Designing a minibinder against the Doc toxin

The target is the bacterial Death on curing protein, or Doc toxin.

Target sequence: MTVEPRFISWDDALVIHEDSLLNYGGRIGLPHPGHLESALDAPRNLYLYECHEDDDRPAIALLAAAYWVHLALAHAFADGNKRVGFSSAVLFLYTNGYELEIDPDEAYDLGIAVAEREIDRGRLAKRLEPSLTALED

Starting binder: SEKKRLLRGLRLILLFVGFFSGFSFFPQKLAQKLLEEPGFYEIVSKNPKLSELYKKAESYLKEKGPPKENVEKAKEVLREMIEEAKKNF

Predicted complex (target, then binder):
Amino acid sequence: MTVEPRFISWDDALVIHEDSLLNYGGRIGLPHPGHLESALDAPRNLYLYECHEDDDRPAIALLAAAYWVHLALAHAFADGNKRVGFSSAVLFLYTNGYELEIDPDEAYDLGIAVAEREIDRGRLAKRLEPSLTALED
Amino acid sequence: SEKKRLLRGLRLILLFVGFFSGFSFFPQKLAQKLLEEPGFYEIVSKNPKLSELYKKAESYLKEKGPPKENVEKAKEVLREMIEEAKKNF
Repeated sequence: MTVEPRFISWDDALVIHEDSLLNYGGRIGLPHPGHLESALDAPRNLYLYECHEDDDRPAIALLAAAYWVHLALAHAFADGNKRVGFSSAVLFLYTNGYELEIDPDEAYDLGIAVAEREIDRGRLAKRLEPSLTALED
Repeated sequence: SEKKRLLRGLRLILLFVGFFSGFSFFPQKLAQKLLEEPGFYEIVSKNPKLSELYKKAESYLKEKGPPKENVEKAKEVLREMIEEAKKNF
């Protein structure tokens, strides 16, 4: 990648967690803060040590998938972990100049597949990449 | 362009409504960053047809945990808004 991406912060994740539960209920809380730290570190570490791609699109897809998978499976929050993973991935994409154009029903099915460990980070990234649309020329 | 910002907002709302199975509003801070700062709500409010459709979609989702059939109706209205935006912007 030619420019360092904007990463999802600790505060972003907390806001996403709280907001995602306001309309559905569920228990707000962060019983495992170390799990959240590890999940947010994983995309940064992937960028620094593993992601040496020249093309931004495959790299951005991989980092978004990393946010989705790691946050959904970290069990950091009392409730809404699947929602935090998805919402963080979407926020990451938009703040880095990409729109995710995917059928909402397919997005839901992917969320289930991530939570059930039926799709890993690499396969999720390959699925997301063709669905990314650049927000600017 | 207004067209790109309008379509981006509509597709984003449709995606979240589908994924959350009837989430009627974005998280407030996400909505501010992703919809309000690009001016999505202002663009919708200026167009009577889009305003009418948006209120209709919201009416299907006003209940917490809306019925699945209402979620599907809201998605259908949002898709209609996308087509309207493509045609008239």

All structures and outcomes here are predictions from a structural model, and none has been verified by measurement.

1. Q: What does S21K do in the binder's first helix? A: Predicted affinity is higher. Ser21 only grazes the target's Tyr24 and Tyr108, whereas Lys21 rests against Tyr108. The longer side chain probably offers that ring more surface to lie on. This variant becomes the best design so far.

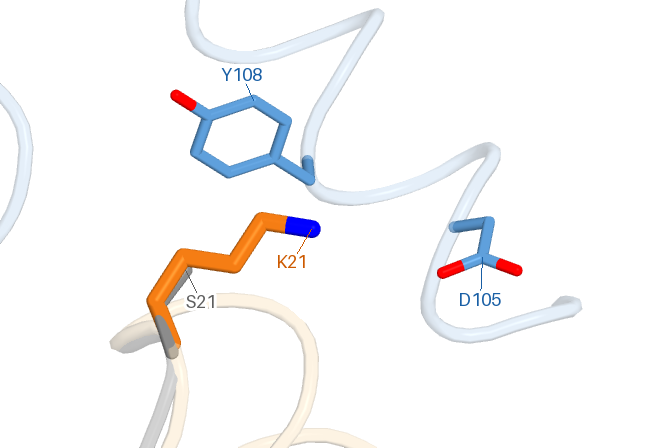
S21K near the target's Asp105 and Tyr108, with the old side chain in gray, the new one in orange and target residues in blue. The close-ups each come from a single predicted structure, whose polar contacts are dashed; some don't hold up in repeat predictions, and the text doesn't count them.

2. Q: How does the neighboring swap F20A fare? A: Predicted binding is much weaker. The binder's Phe20 sits against the target's Ser20, Arg83 and Phe86, while alanine just brushes the target's Tyr24. A methyl group seems unable to fill the space the ring leaves. Phe20 stays.

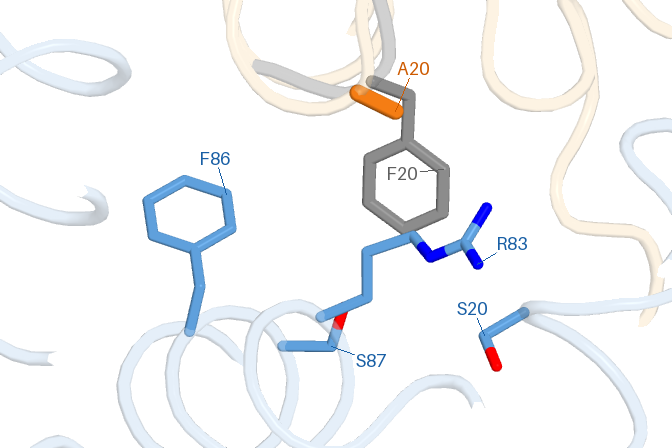
F20A with the target's Ser20, Arg83, Phe86 and Ser87.

3. Q: What follows from G18A, also in the first helix? A: It is expected to hurt badly. Gly18 makes only slight contact with the target's Pro104 and Tyr108, and alanine presses against Pro104. Although alanine usually suits a helix, even a small side chain may keep this one from settling close to the target. Glycine is retained.

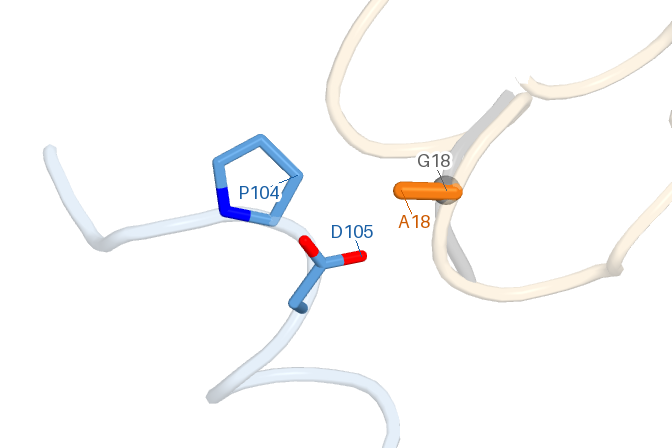
G18A beside the target's Pro104 and Asp105.

4. Q: What happens when F23Y adds a hydroxyl to a binder ring? A: Predicted affinity is lower. Phe23 lies against the target's Leu22, Asn23 and Tyr24. Tyrosine makes a backbone hydrogen bond with Tyr24 but gives up that packing, which suggests a fully nonpolar ring fits better. The swap is dropped.

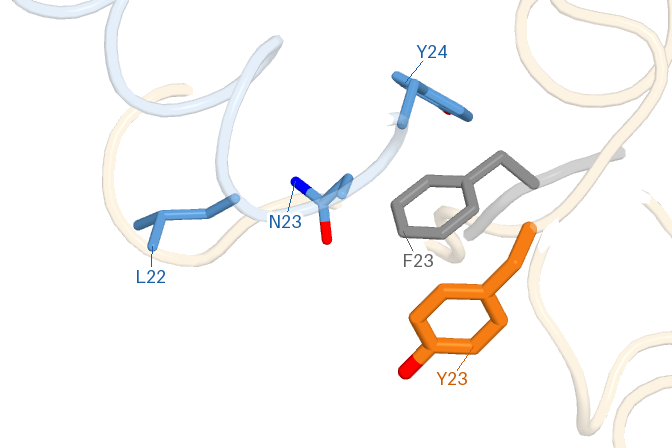
F23Y with the target's Leu22, Asn23 and Tyr24.

5. Q: How does F16L change the first helix's predicted binding? A: It weakens it. The binder's Phe16 covers the target's Phe86, Ser87 and Val90, but leucine only skims Phe86. Leucine is hydrophobic too, so the loss probably comes from its shorter reach and different shape. Phe16 is kept.

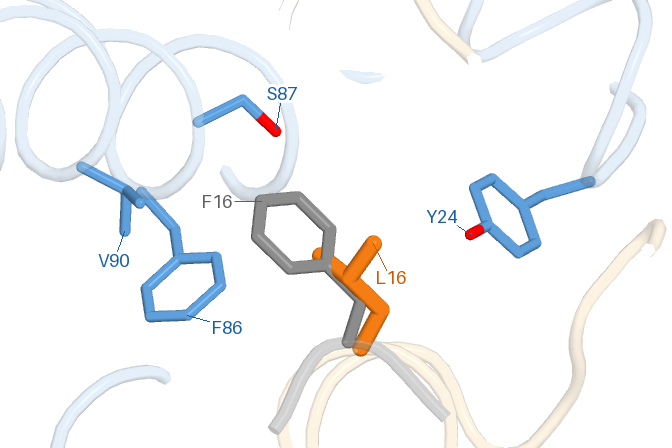
F16L among the target's Tyr24, Phe86, Ser87 and Val90.

6. Q: What about L15Y, one position earlier? A: Predicted affinity is far lower. The binder's Leu15 nestles against the target's Phe86. With tyrosine, the model cannot place the binder reliably, so there are no new contacts to interpret. A rigid ring may be too bulky here, and leucine remains.

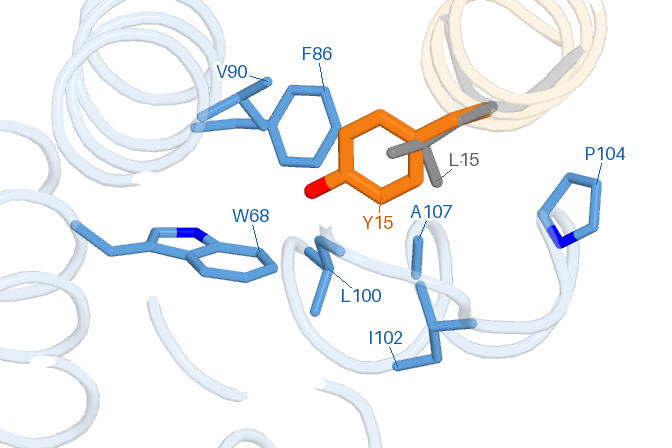
L15Y laid onto the earlier design's pose, near the target's Phe86, Val90, Leu100, Ile102 and Pro104.

7. Q: What is the effect of G18W? A: Predicted binding is much weaker. Where glycine hardly meets the target, tryptophan leans on the target's Pro104 and Asp105, and the binder's Lys75 loses its salt bridge to Asp105. Both a small and a large side chain add contact here yet fare poorly, suggesting too little room for either in this arrangement. Gly18 stays.

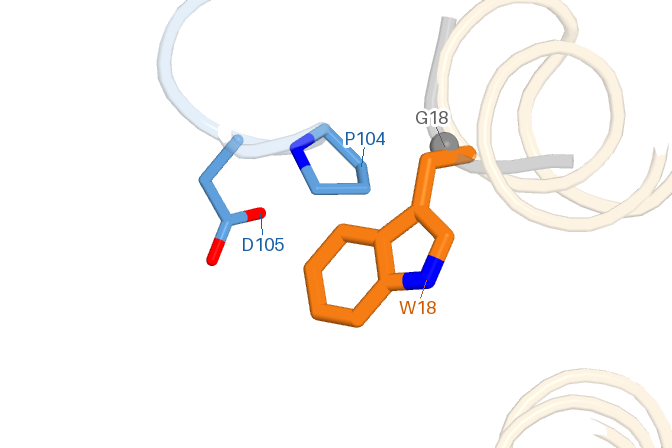
G18W next to the target's Pro104 and Asp105.

8. Q: What does R79Y do in the binder's fifth helix? A: Predicted affinity is about the same. Arg79 forms a salt bridge with the target's Asp103, whereas tyrosine only lightly meets Asp103 and Pro104. The bridge apparently contributes little, as is common for charge pairs exposed to water. The swap is not carried forward.

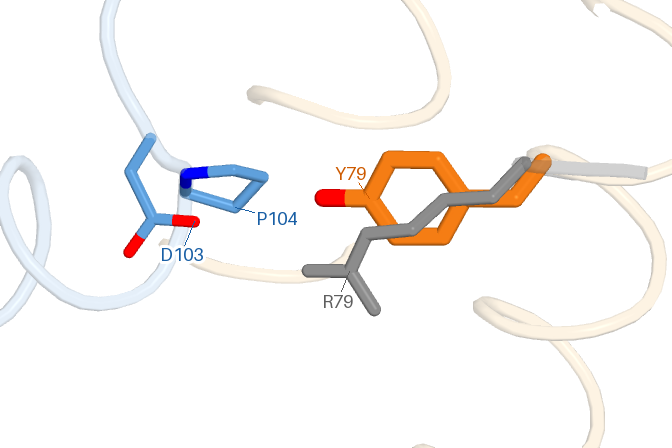
R79Y with the target's Asp103 and Pro104.

9. Q: How does the charge reversal K75D turn out in the same helix? A: It is expected to help. Lys75 has a salt bridge with the target's Asp105, and aspartate makes no lasting contact with the target. Elsewhere, the binder's Leu15 gains the target's Leu100 and Pro104, and its Phe23 gains Tyr108, while its Leu14 and Phe19 lose some contacts. The first helix may be settling better, though the contacts do not clearly explain the gain. The best design so far now carries S21K + K75D.

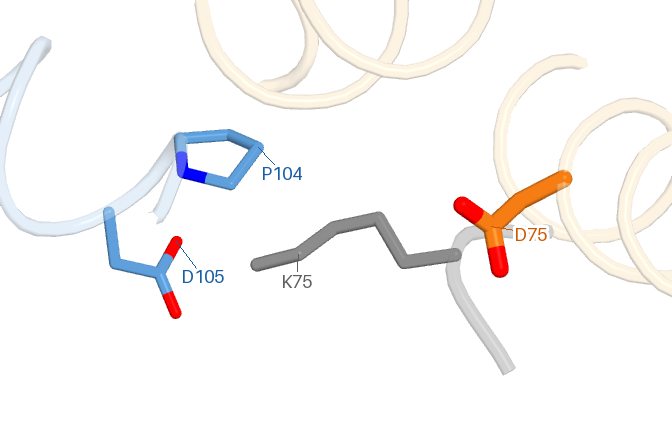
K75D near the target's Pro104 and Asp105.

10. Q: Back in the first helix, what comes of F23V? A: Predicted affinity falls sharply. The binder's Phe23 now lies against the target's Arg83 and Tyr108 and has a backbone hydrogen bond with Tyr24. Valine touches only Tyr24, and is probably too short to span the site. The binder's Phe25 also loses the target's Asp19. Phe23 is retained.

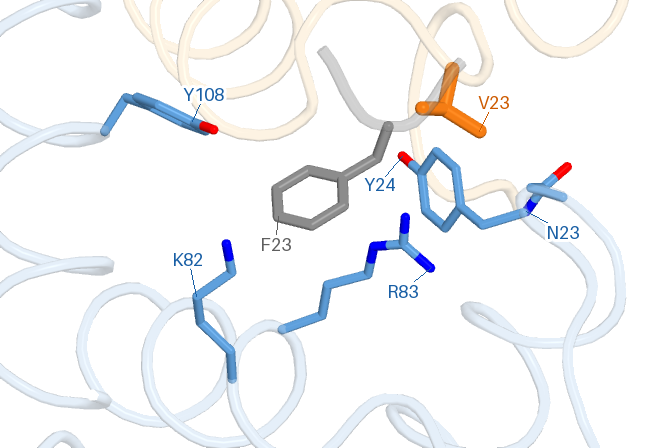
F23V with the target's Asn23, Tyr24, Lys82, Arg83 and Tyr108.

11. Q: What does F20G do? A: Predicted binding is weaker. The binder's Phe20 contacts the target's Arg83 and Phe86, and glycine holds on to neither. A new salt bridge from the binder's Arg8 to the target's Glu99 does not make up the difference. As with alanine, the missing ring is the likely cause, and the swap is set aside.

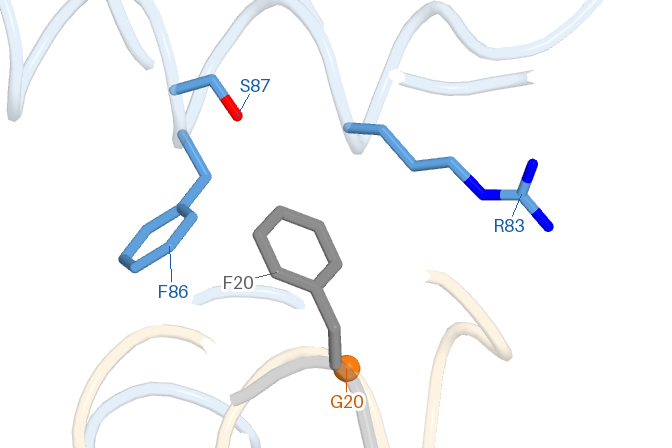
F20G beside the target's Arg83, Phe86 and Ser87.

12. Q: How does L15F compare with the best design so far? A: It is expected to hurt considerably. The binder's Leu15 touches the target's Phe86, Leu100 and Pro104. With phenylalanine the binder moves, and the ring meets Phe86, Val90 and Tyr94 instead. The binder's Phe16 loses Phe86, and its Phe19 loses Tyr108. Together with the tyrosine variant, this suggests that a ring here disturbs how the helix sits. The swap is dropped.

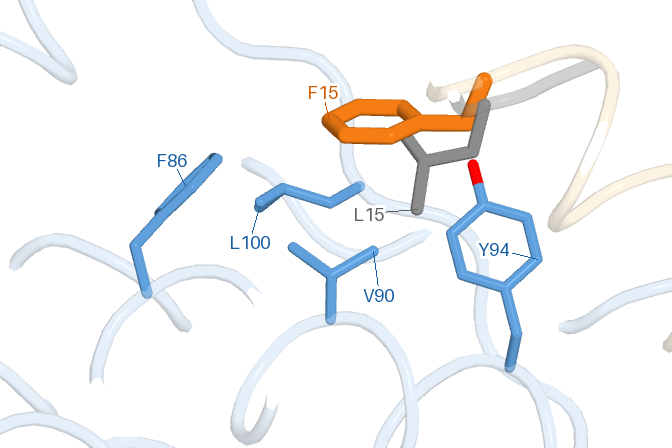
L15F with the old binder laid onto the new pose, showing the target's Phe86, Val90, Tyr94 and Leu100.

13. Q: And what does L15K do at that position? A: Predicted affinity is higher. The binder again repositions. In place of leucine's contacts with the target's Phe86, Leu100 and Pro104, lysine lies along Tyr94 and Leu135 and forms a salt bridge with Glu99. The binder's Phe16 gains the target's Leu91 and Tyr94, and its Arg8 pairs with Asp137, while its Arg11 loses its bridges to Glu99 and Glu101. Unlike the rings, lysine can probably bend to supply both nonpolar contact and a matching charge. S21K + K75D + L15K becomes the best design so far.

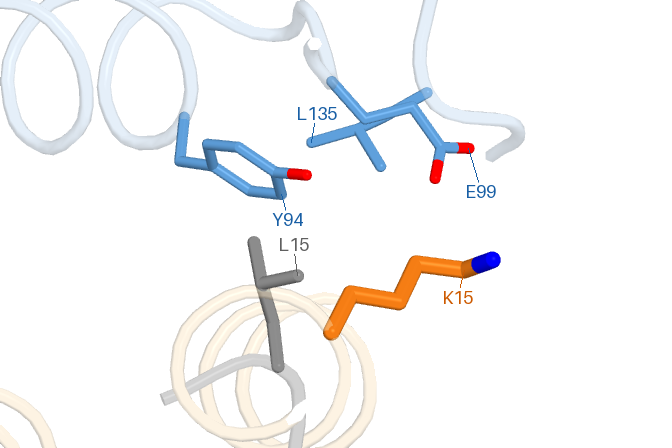
L15K with the old binder laid onto the new pose, showing the target's Tyr94, Glu99 and Leu135.

14. Q: What happens with E37L, in a binder loop? A: Predicted binding is essentially unchanged. Glu37 pairs with the target's Arg6, while leucine finds no stable partner. The binder's Lys33 also loses contact with the target's Asp11 and is no longer close to the like-charged Arg6. These changes may offset each other, or the bridge may matter little. Glu37 stays.

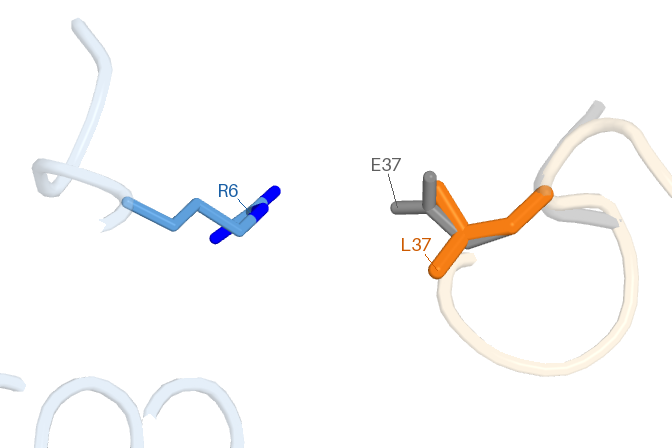
E37L near the target's Arg6.

15. Q: What is the result of L12V in the first helix? A: Predicted affinity is lower. The binder's Leu12 rests on the target's Tyr94, whereas valine only brushes Tyr94, Thr95 and Leu135. The binder's Lys15 loses its bridge to Glu99, and its Phe20 loses the target's Phe86 and Ser87. The shorter side chain may loosen the fit along the helix. Leu12 is kept.

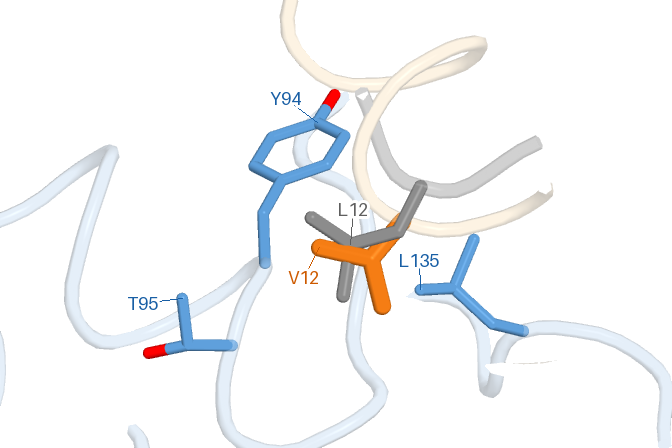
L12V with the target's Tyr94, Thr95 and Leu135.

16. Q: What does F23V do once Lys15 is in place? A: Predicted binding is much weaker, as before. The binder's Phe23 now sits against the target's Phe86, Pro104 and Ala107, with a backbone hydrogen bond to Tyr24. Valine keeps none of these, and the binder's Phe16 loses Val90, Leu91 and Tyr94. The ring appears to anchor the helix in either arrangement, and it stays.

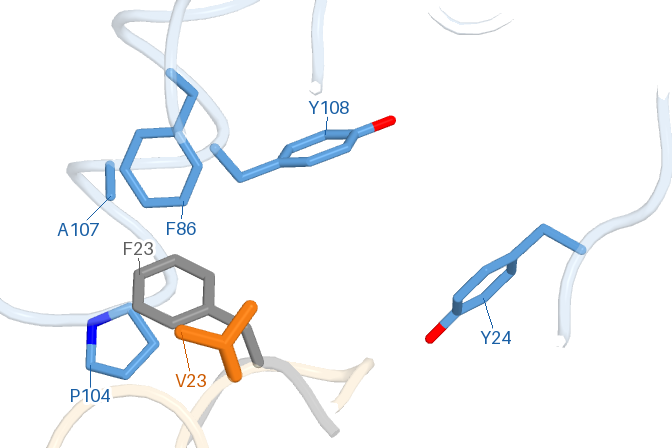
F23V among the target's Tyr24, Phe86, Pro104, Ala107 and Tyr108.

The best design overall is S21K + K75D + L15K, with predicted binding far stronger than at the start and a confidently modelled interface.

Final binder: SEKKRLLRGLRLILKFVGFFKGFSFFPQKLAQKLLEEPGFYEIVSKNPKLSELYKKAESYLKEKGPPKENVEKADEVLREMIEEAKKNF

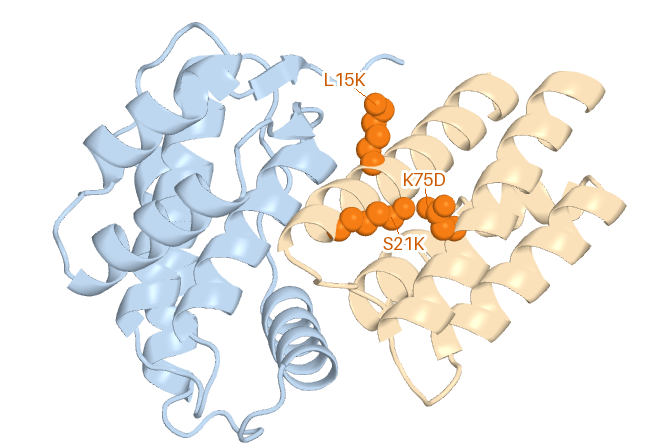
The whole final complex, with the target in pale blue, the binder in pale orange and side chains that differ from the start as orange spheres.

What does this target want from a binder? The predictions favor a helix that lays phenylalanines at positions 16, 20 and 23 across the largely nonpolar surface around the target's Phe86, Val90, Leu91, Tyr94 and Pro104. They also favor leucine at binder position 12, against Tyr94, and a flexible lysine at 15 that reaches Glu99. Glycine is preferred at 18, and lysine at 21 and aspartate at 75 each help when introduced, though neither contacts the target steadily in the final model.

The binder's Phe19 joins the same nonpolar patch, and its Phe25, Lys29 and Leu30 gather around the target's Asp19, but no variant tests these positions.

The predictions argue against smaller side chains at binder positions 12, 16, 20 and 23, tyrosine at 23, aromatic rings at 15 and added bulk at 18. They give little reason to protect the salt bridges from positions 37, 75 and 79, each of which can be removed without lowering predicted affinity.